The binder covers a patch of the DUF3574 domain-containing protein where two helical stretches present hydrophobic and polar side chains, bordered by loops that carry several charges. It is an antibody Fv, with a heavy and a light variable domain.

Target sequence: MGNAMQQTQPWFGLSRPDGPSISTQQWRHFVDQVITPVFPNGLSIVEAKGQWLGNNGERLSENSRGLLLIYPASKEKSQAIDLIRTRYRQLFAQEAVMRIDRPVCVAF

Starting binder: VH: QVQLVQSGAEVKKPGSSVKVSCKASGGDYVDVGVSWVRQAPGQGLEWMGGIVTVLDTTNYAQKFQGRVTITADESTSTAYMELSSLRSEDTAVYYCARRLLSKNSGIRKYVWGQGTMVTVSS VL: QSVLTQPPSVSGAPGQRVTISCTGGNSNMGDSYWVHWYQQLPGAAPKLLIYGNKKRPSGVPDRFSGSQSGTSASLAITGLQADDEADYYCQSLEDFFEIYFFGGGTQLTVL

Co-folded model of the target and the binder:
């Protein structure tokens, strides 16, 4: 088996209904300045299409980015992930950043 | 409603510095970013720089790099712009402009301060 | 020096429609950028007229409208009134770095 770890998957939408999509360059800057400092030893980034129910009840379908974050369970890391989600929402006026958590076993 | 109040007019000598403040009050908003813009008499609007308050990162227009420092104090909801080595060409009205996000609705709001006249004369 | 291009002046008669253009390039307008418009009456501070390409703040009448396509933006004013005589500035915003680019301004004269 492997070491017990926490896996967290936050999902970031790239669409903005009222304006330009969040660009590849803007996403890269967010990763480099906001995400990587929290997970400097590594992370995985997934490109996908996501679907989300907006706060106004509308259904959104959009390109998205997911993070695969694996770390020893830690309240500090979990809180830092929530701060990443908050920063994204604030910078790009996004309604939500979905967060999925599960325990995993990891072997290298 | 959120309001931005800037510090009062200043008269400065060449070679000195000025520090202009911009305090936000009212409303239920998150302060996302603050920019400083100036307008010399008879001239257009000129961006000097800004701070992304949620990230505590600054960017300055190249013309002002090395002379301008922009800071924010979240506890007082106040942003500052300091311009050093003043010259007569720095005589202008200095505006703060803020990008805000409503906590309730997530709607963006852009608000400007009333402006601060800075006169540089010997 | 302005980095976005606006005509230096435009004019129109009362009741007419005028447009003011704002042109940039890929490094200061387009997909990563929002466009704002400001009205500056003589002796006054700039007033936000249009934000986020086409949205109007409360109190701005719907005869002011904004549009954006590629690296160009346009402000349209219909039902022109004497009180519209002012300077108009376009501005782009890159919202990750909080970087502004301004146009040089357009003087609107109402004949």
């Amino acid at each position: 088996m492997g070491n017990a770890m926490q896996q967290t998957q936050p999902w970031f939408g790239l669409s903005r209904p009222d304006g330009p999509s969040i660009s590849t360059q803007q996403w890269r800057h967010f990763v480099d300045q906001v995400i990587t400092p929290v997970f400097p030893n590594g992370l995985s980034i997934v490109e996908a299409k996501g679907q989300w129910l907006g706060n106004n009840g509308e259904r959104l379908s959009e390109n998205s980015r997911g993070l695969l974050l694996i770390y020893p369970a830690s309240k500090e890391k979990s809180q830092a992930i929530d701060l990443i989600r908050t920063r994204y929402r604030q910078l790009f006026a996004q309604e939500a950043v979905m967060r999925i958590d599960r325990p995993v076993c990891v072997a290298f | 409603q959120v309001q931005l109040v800037q510090s009062g007019a200043e008269v400065k000598k060449p070679g000195s510095s000025v520090k202009v403040s911009c305090k936000a009050s009212g409303g239920d908003y998150v302060d996302v970013g603050v920019s400083w813009v100036r307008q010399a008499p008879g001239q257009g609007l000129e961006w000097m720089g800004g701070i992304v308050t949620v990230l505590d990162t600054t960017n300055y227009a190249q013309k002002f790099q090395g002379r301008v420092t922009i800071t924010a104090d979240e506890s007082t909801s106040t942003a500052y712009m300091e311009l050093s080595s003043l010259r007569s060409e720095d005589t202008a009205v200095y505006y703060c402009a803020r990008r805000l996000l409503s906590k309730n609705s997530g709607i963006r709001k852009y608000v400007w301060g009333q402006g601060t006249m800075v006169t540089v004369s010997s | 020096q302005s980095v976005l291009t606006q005509p230096p002046s435009v004019s129109g008669a009362p009741g007419q429609r005028v447009t003011i253009s704002c042109t940039g390039g890929n490094s200061n307008m387009g997909d990563s950028y929002w466009v704002h418009w400001y009205q500056q009456l003589p002796g006054a501070a700039p007033k936000l007229l249009i934000y986020g390409n086409k949205k109007r703040p409360s109190g701005v009448p719907d005869r002011f409208s904004g549009s954006q396509s590629g690296t160009s933006a346009s402000l349209a004013i219909t039902g022109l009134q004497a009180d519209d005589e002012a300077d108009y500035y376009c501005q782009s915003l890159e919202d990750f770095f909080e970087i502004y680019f301004f146009g040089g301004g357009t003087q609107l004269t109402v004949l």

Every structure here is predicted, and every binding outcome is computed from the modelled interface rather than measured. Numbering runs sequentially along each chain and follows no antibody scheme. Binder residues are marked heavy or light, and all others belong to the target.

At the start, the heavy chain lies mainly against R87, Q90, L91 and A93. The light chain covers the loop around R16 to P20 and the helix from Q26 to Q33. Each trial alters the parent sequence, meaning the best design so far.

## Trial 1: heavy 57 and 101

The heavy chain takes T to E at position 57 and L to S at position 101. The threonine only grazes Q33, while the leucine rests on Q90.

Computed binding stays about level, and the parent sequence is kept. Heavy E57 lies against H29 and hydrogen-bonds to it, but heavy S101 hardly reaches Q90. Among other shifts, heavy R108 replaces heavy R99 in bonding to the L91 backbone. Gains and losses may cancel.

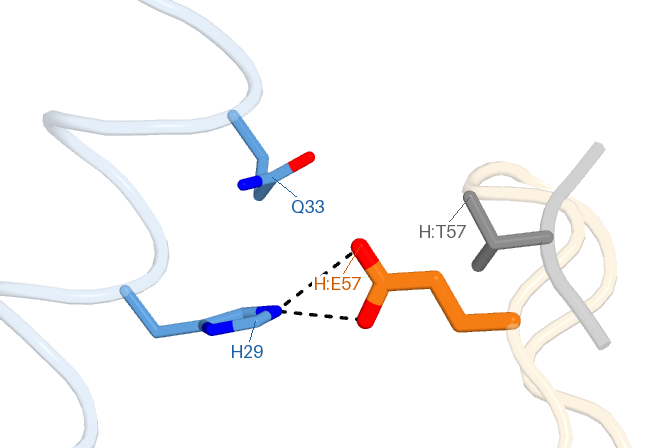
T to E at heavy position 57 is shown with the old side chain in gray, the new one in orange, and target H29 and Q33 in blue. Dashes in these pictures mark polar contacts in a single prediction; the text goes by what most predictions agree on, which may be fewer bonds.

## Trial 2: heavy 54

The change is V to T at heavy position 54. The valine sits against R87, Q90 and L91, and its backbone hydrogen-bonds to R87.

This variant is a poorer predicted binder and is dropped. Heavy T54 keeps only the Q90 contact, heavy R99 loses its bond to L91, and light F96 leaves F92. Threonine is close to valine in size, so the likely problem is a hydroxyl where nonpolar packing is preferred.

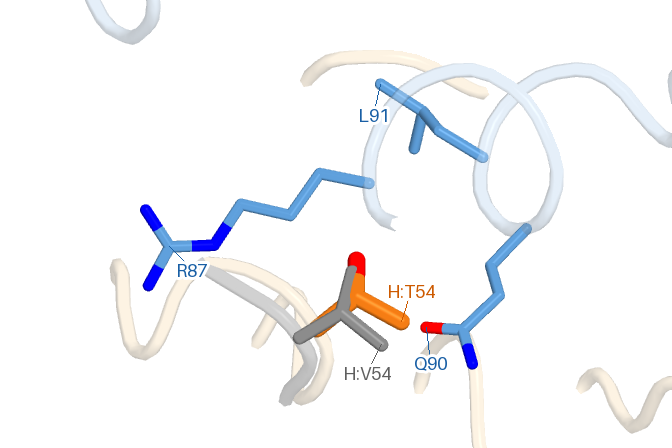
V to T at heavy position 54 appears beside target R87, Q90 and L91.

## Trial 3: heavy 57

T to N at heavy position 57 replaces a residue in faint contact with Q33.

Predicted binding is essentially unchanged, so the threonine stays. Heavy N57 hydrogen-bonds to Q33, while the salt bridge between light K55 and D18 disappears. A hydrogen bond at the edge of an interface may earn little, since water can satisfy the same groups.

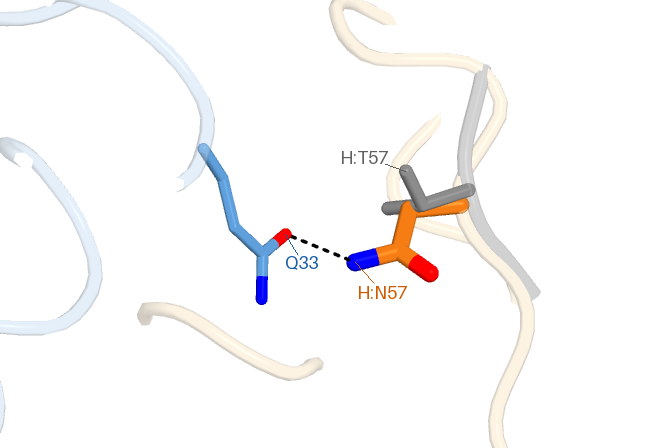
T to N at heavy position 57 is drawn with target Q33.

## Trial 4: heavy 106

G to A at heavy position 106 adds a methyl group in CDR-H3, where the glycine has no consistent contact with the target.

Computed binding goes up, and the variant becomes the parent sequence. Heavy A106 settles against A93 and E95. The methyl probably fills a small gap, and it may also make the loop less flexible.

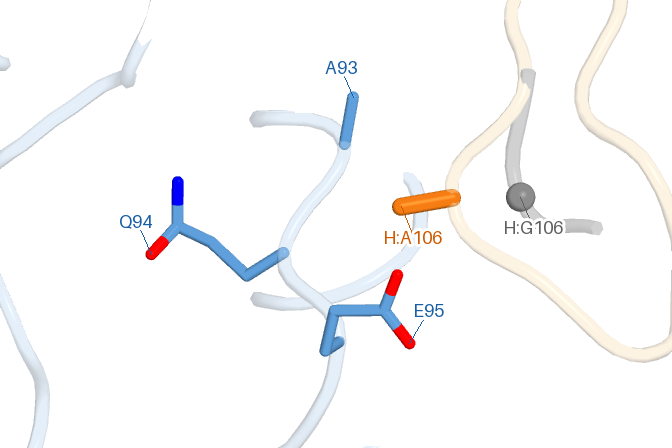
G to A at heavy position 106 is shown near target A93, Q94 and E95.

## Trial 5: heavy 32

The change is V to K at heavy position 32, where the valine leans on Q90 and L91.

The result is a far poorer predicted binder, and the parent sequence stands. The model cannot place this variant on the target reliably, so there are no new contacts to read. A long, charged side chain plausibly cannot fit a snug site next to L91.

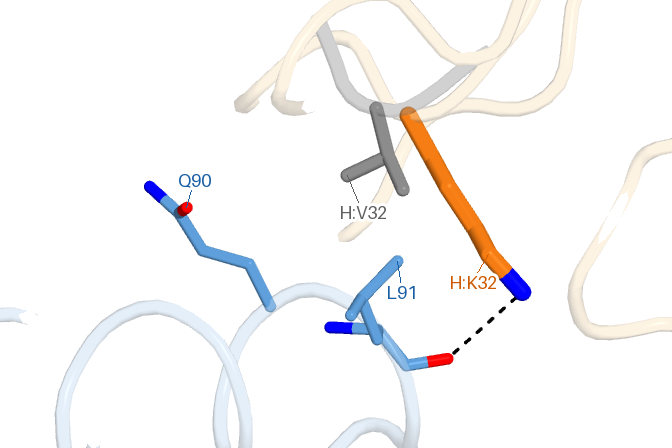
V to K at heavy position 32 appears with target Q90 and L91.

## Trial 6: heavy 57 and 106

This trial pairs T to L at heavy position 57 with A to Y at heavy position 106. The threonine skims Q33, and the alanine contacts A93 and E95.

The pair is computed to be roughly neutral and is not kept. Heavy L57 rests on Q33, while heavy Y106 lies against R89 and hydrogen-bonds to it. The tyrosine may simply trade one useful contact for another.

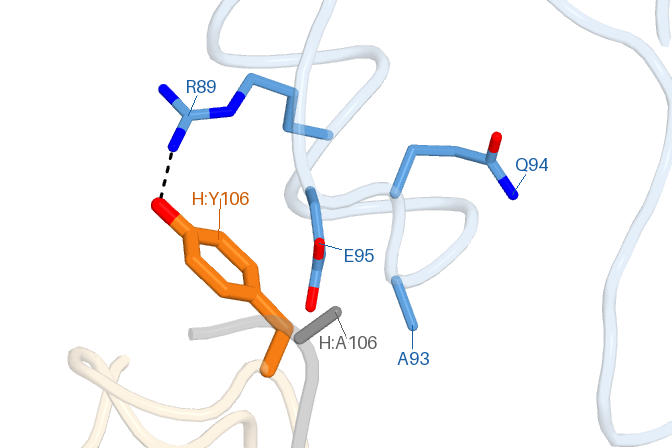
A to Y at heavy position 106 is drawn with target R89, A93, Q94 and E95.

## Trial 7: heavy 101

L to Y at heavy position 101 replaces a leucine that now touches both Q90 and A93.

Computed binding holds steady, leaving the parent sequence as it is. Heavy Y101 spans R89, Q90 and A93, with hydrogen bonds to R89 and the Q94 backbone. Meanwhile heavy R108 gains a bond to the F92 backbone but loses a salt bridge with D18, which may offset what the ring adds.

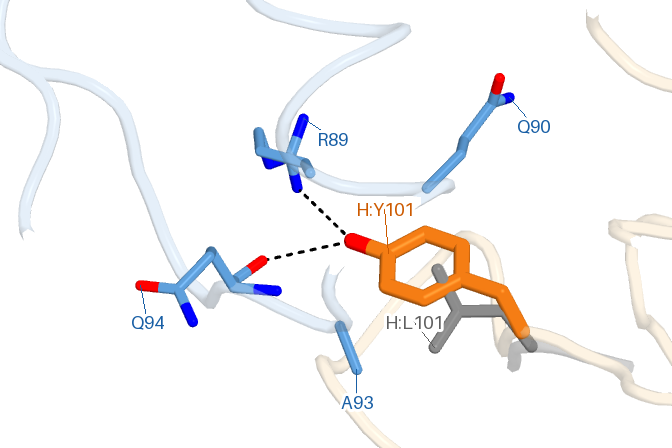
L to Y at heavy position 101 is shown among target R89, Q90, A93 and Q94.

## Trial 8: heavy 54 and light 96

The changes are V to L at heavy position 54 and F to V at light position 96. The valine contacts R87, Q90 and L91. The phenylalanine bridges both helical stretches, touching H29, F30, Q33, L91 and F92.

Together they are predicted to diminish binding, and both are discarded. Heavy L54 keeps its neighbors but loses the backbone bond to R87. Light V96 reaches Q26, H29 and F92 but gives up F30, Q33 and L91. Removing the ring likely leaves a hollow, though either change could be responsible.

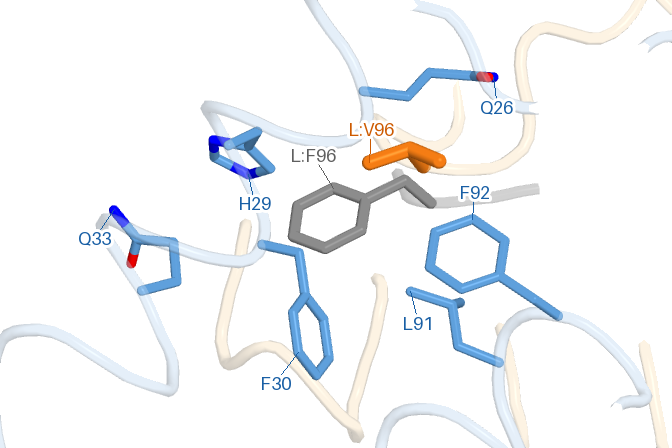
F to V at light position 96 appears with target Q26, H29, F30, Q33, L91 and F92.

## Trial 9: heavy 101 and light 33

L to F at heavy position 101 comes with Y to W at light position 33. The leucine lies on Q90 and A93, and the tyrosine just brushes P20.

The variant is a comparable predicted binder and is not adopted. Heavy F101 extends its reach to R89, light W33 finds no lasting contact, and light F96 loses F92. An aromatic ring at heavy 101 again seems insufficient for a net gain.

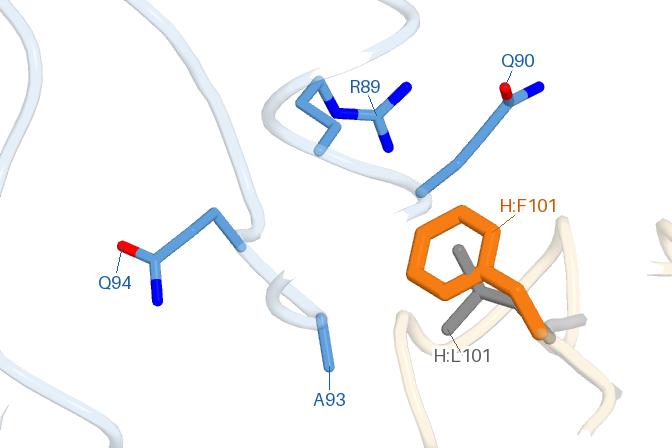
L to F at heavy position 101 is drawn beside target R89, Q90, A93 and Q94.

## Trial 10: light 31 and 54

The light chain takes D to Y at position 31 and K to N at position 54. The aspartate is in marginal contact with P20 and S21, as the lysine is with D18.

Computed binding goes down, so neither change is kept. Light Y31 only skims P20, S21 and S23, and light N54 has no stable target partner. These sparse contacts do not explain the drop, although lost charge attraction to D18 is one possibility.

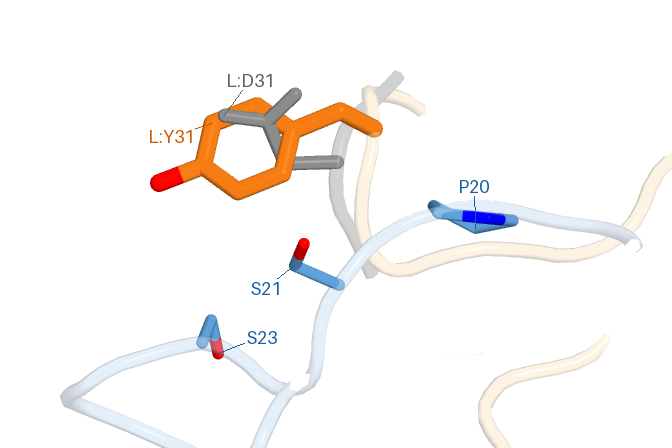
D to Y at light position 31 is shown near target P20, S21 and S23.

## Trial 11: heavy 108 and light 32

The changes are R to N at heavy position 108 and S to G at light position 32. The arginine forms a salt bridge with D18 and touches A93. The serine hydrogen-bonds to S23 and rests on Q26.

The pair is predicted to boost binding, and both changes enter the parent sequence. The backbone of light G32 hydrogen-bonds to Q26 and to the S21 backbone. Heavy N108 only grazes A93, and light W34 loses contact with D18. Glycine may let the light loop approach more closely, but its effect is not separated from that of the asparagine.

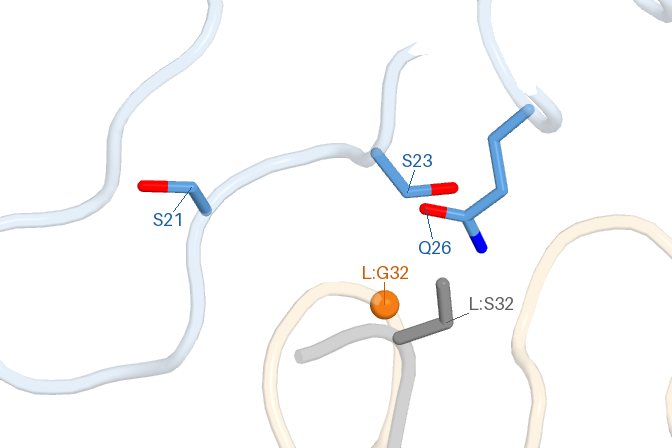
S to G at light position 32 appears with target S21, S23 and Q26.

## Trial 12: light 94 and 96

E to Y at light position 94 accompanies F to Y at light position 96. The glutamate touches and hydrogen-bonds to Q26, while the phenylalanine sits among H29, F30, Q33, L91 and F92.

This combination is computed to be unfavorable and is set aside. Light Y94 contacts Q26 and H29, but its hydrogen bond goes to H29. Light Y96 keeps the ring's neighbors and adds bonds to Q33 and the H29 backbone. Elsewhere, light G32 loses its bond to S21 and heavy L55 leaves V34, suggesting that the tyrosines nudge the binder out of its earlier fit.

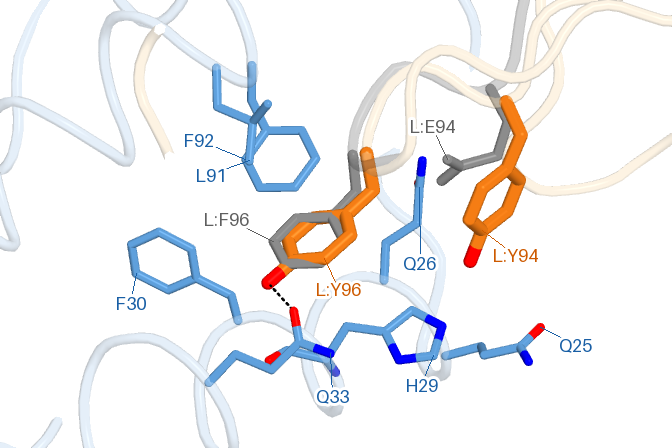
E to Y at light position 94 and F to Y at light position 96 are drawn with target residues including Q26, H29, Q33 and F92.

## Trial 13: heavy 101 and 103

The heavy chain takes L to Y at position 101 and K to E at position 103. The leucine currently rests on Q90, and the lysine has no persistent target contact.

This variant is a better predicted binder and becomes the parent sequence. Heavy Y101 repeats its contacts from trial 7, and heavy E103 forms a salt bridge with R89. Light D31 also gains a bond to the S21 backbone, and heavy V32 contacts L91.

Since the tyrosine alone is neutral in trial 7, the charge reversal near R89 probably matters, perhaps in cooperation with the ring. However, the glutamate is not tested alone, and the parent sequence differs between the two trials.

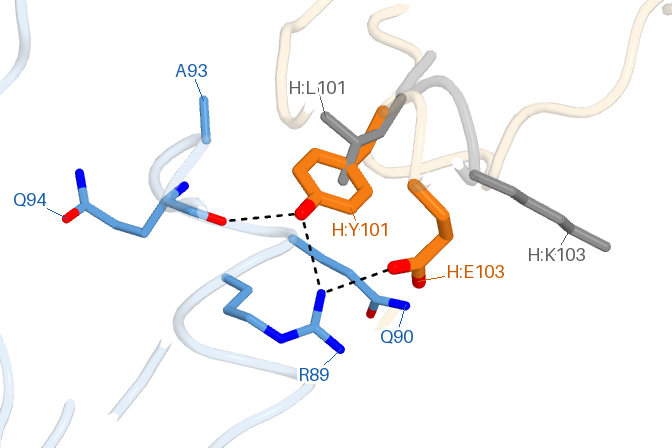
L to Y at heavy position 101 and K to E at heavy position 103 are shown with target R89, Q90, A93 and Q94.

## Trial 14: light 31 and 32

The changes are D to L at light position 31 and G to S at light position 32. The aspartate touches S21 and S23 and bonds to the S21 backbone. The glycine backbone bonds to S21 and Q26.

Computed binding goes down, and the parent sequence is retained. Light L31 merely brushes P20 and S21. Light S32 regains its bond to S23 but lacks the glycine's backbone bonds, and light E94 no longer packs against Q26. A looser fit along the target loop is the likely cause, with each change's share unknown.

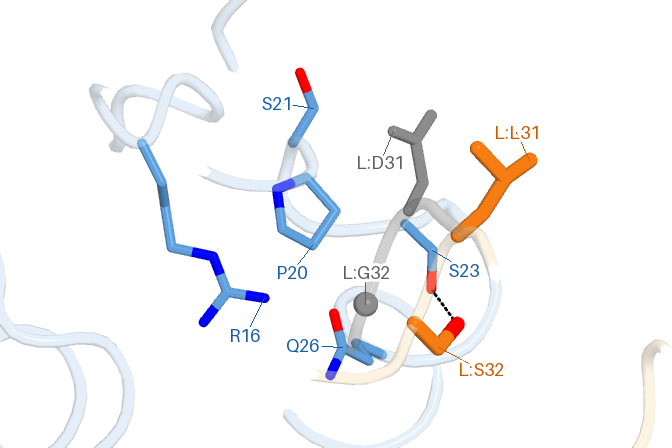
D to L at light position 31 and G to S at light position 32 appear with target R16, P20, S21, S23 and Q26.

## The resulting design

The best design comes from trial 13 and is a far better predicted binder than the start, with a confidently modelled interface. Its heavy chain carries L to Y at position 101, K to E at 103, G to A at 106 and R to N at 108. Its light chain carries S to G at position 32.

Final binder: VH: QVQLVQSGAEVKKPGSSVKVSCKASGGDYVDVGVSWVRQAPGQGLEWMGGIVTVLDTTNYAQKFQGRVTITADESTSTAYMELSSLRSEDTAVYYCARRLYSENSAINKYVWGQGTMVTVSS VL: QSVLTQPPSVSGAPGQRVTISCTGGNSNMGDGYWVHWYQQLPGAAPKLLIYGNKKRPSGVPDRFSGSQSGTSASLAITGLQADDEADYYCQSLEDFFEIYFFGGGTQLTVL

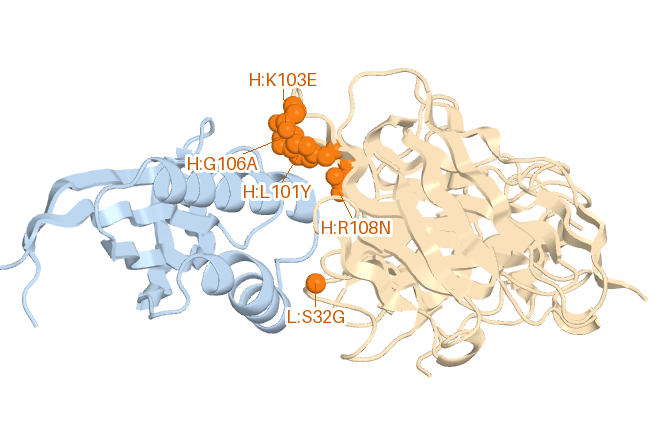
The whole complex shows the target in pale blue and the binder in pale orange, with side chains that differ from the start as orange spheres.

## What this target wants

The predictions favor a nonpolar center around target L91, with compact valines at heavy 32 and 54, leucine at heavy 55, and phenylalanine at light 96 spanning both helical stretches. Beside it, they favor alanine at heavy 106, the only gain traced to a single change, and heavy Y101 together with acidic heavy E103 facing R89.

Along the S21 loop, the favored arrangement is light D31 with light G32, the glycine having arrived alongside heavy N108. Acidic light E94 and light D95 hold Q26, and the latter also pairs with R16.

The predictions argue against lysine at heavy 32 and a hydroxyl at heavy 54. Paired changes also caution, less specifically, against replacing light F96 or putting large, mostly nonpolar residues at light 31. Extra contacts from heavy 57 bring no evident computed gain, and new hydrogen bonds appear to offer little when existing contacts are lost in exchange.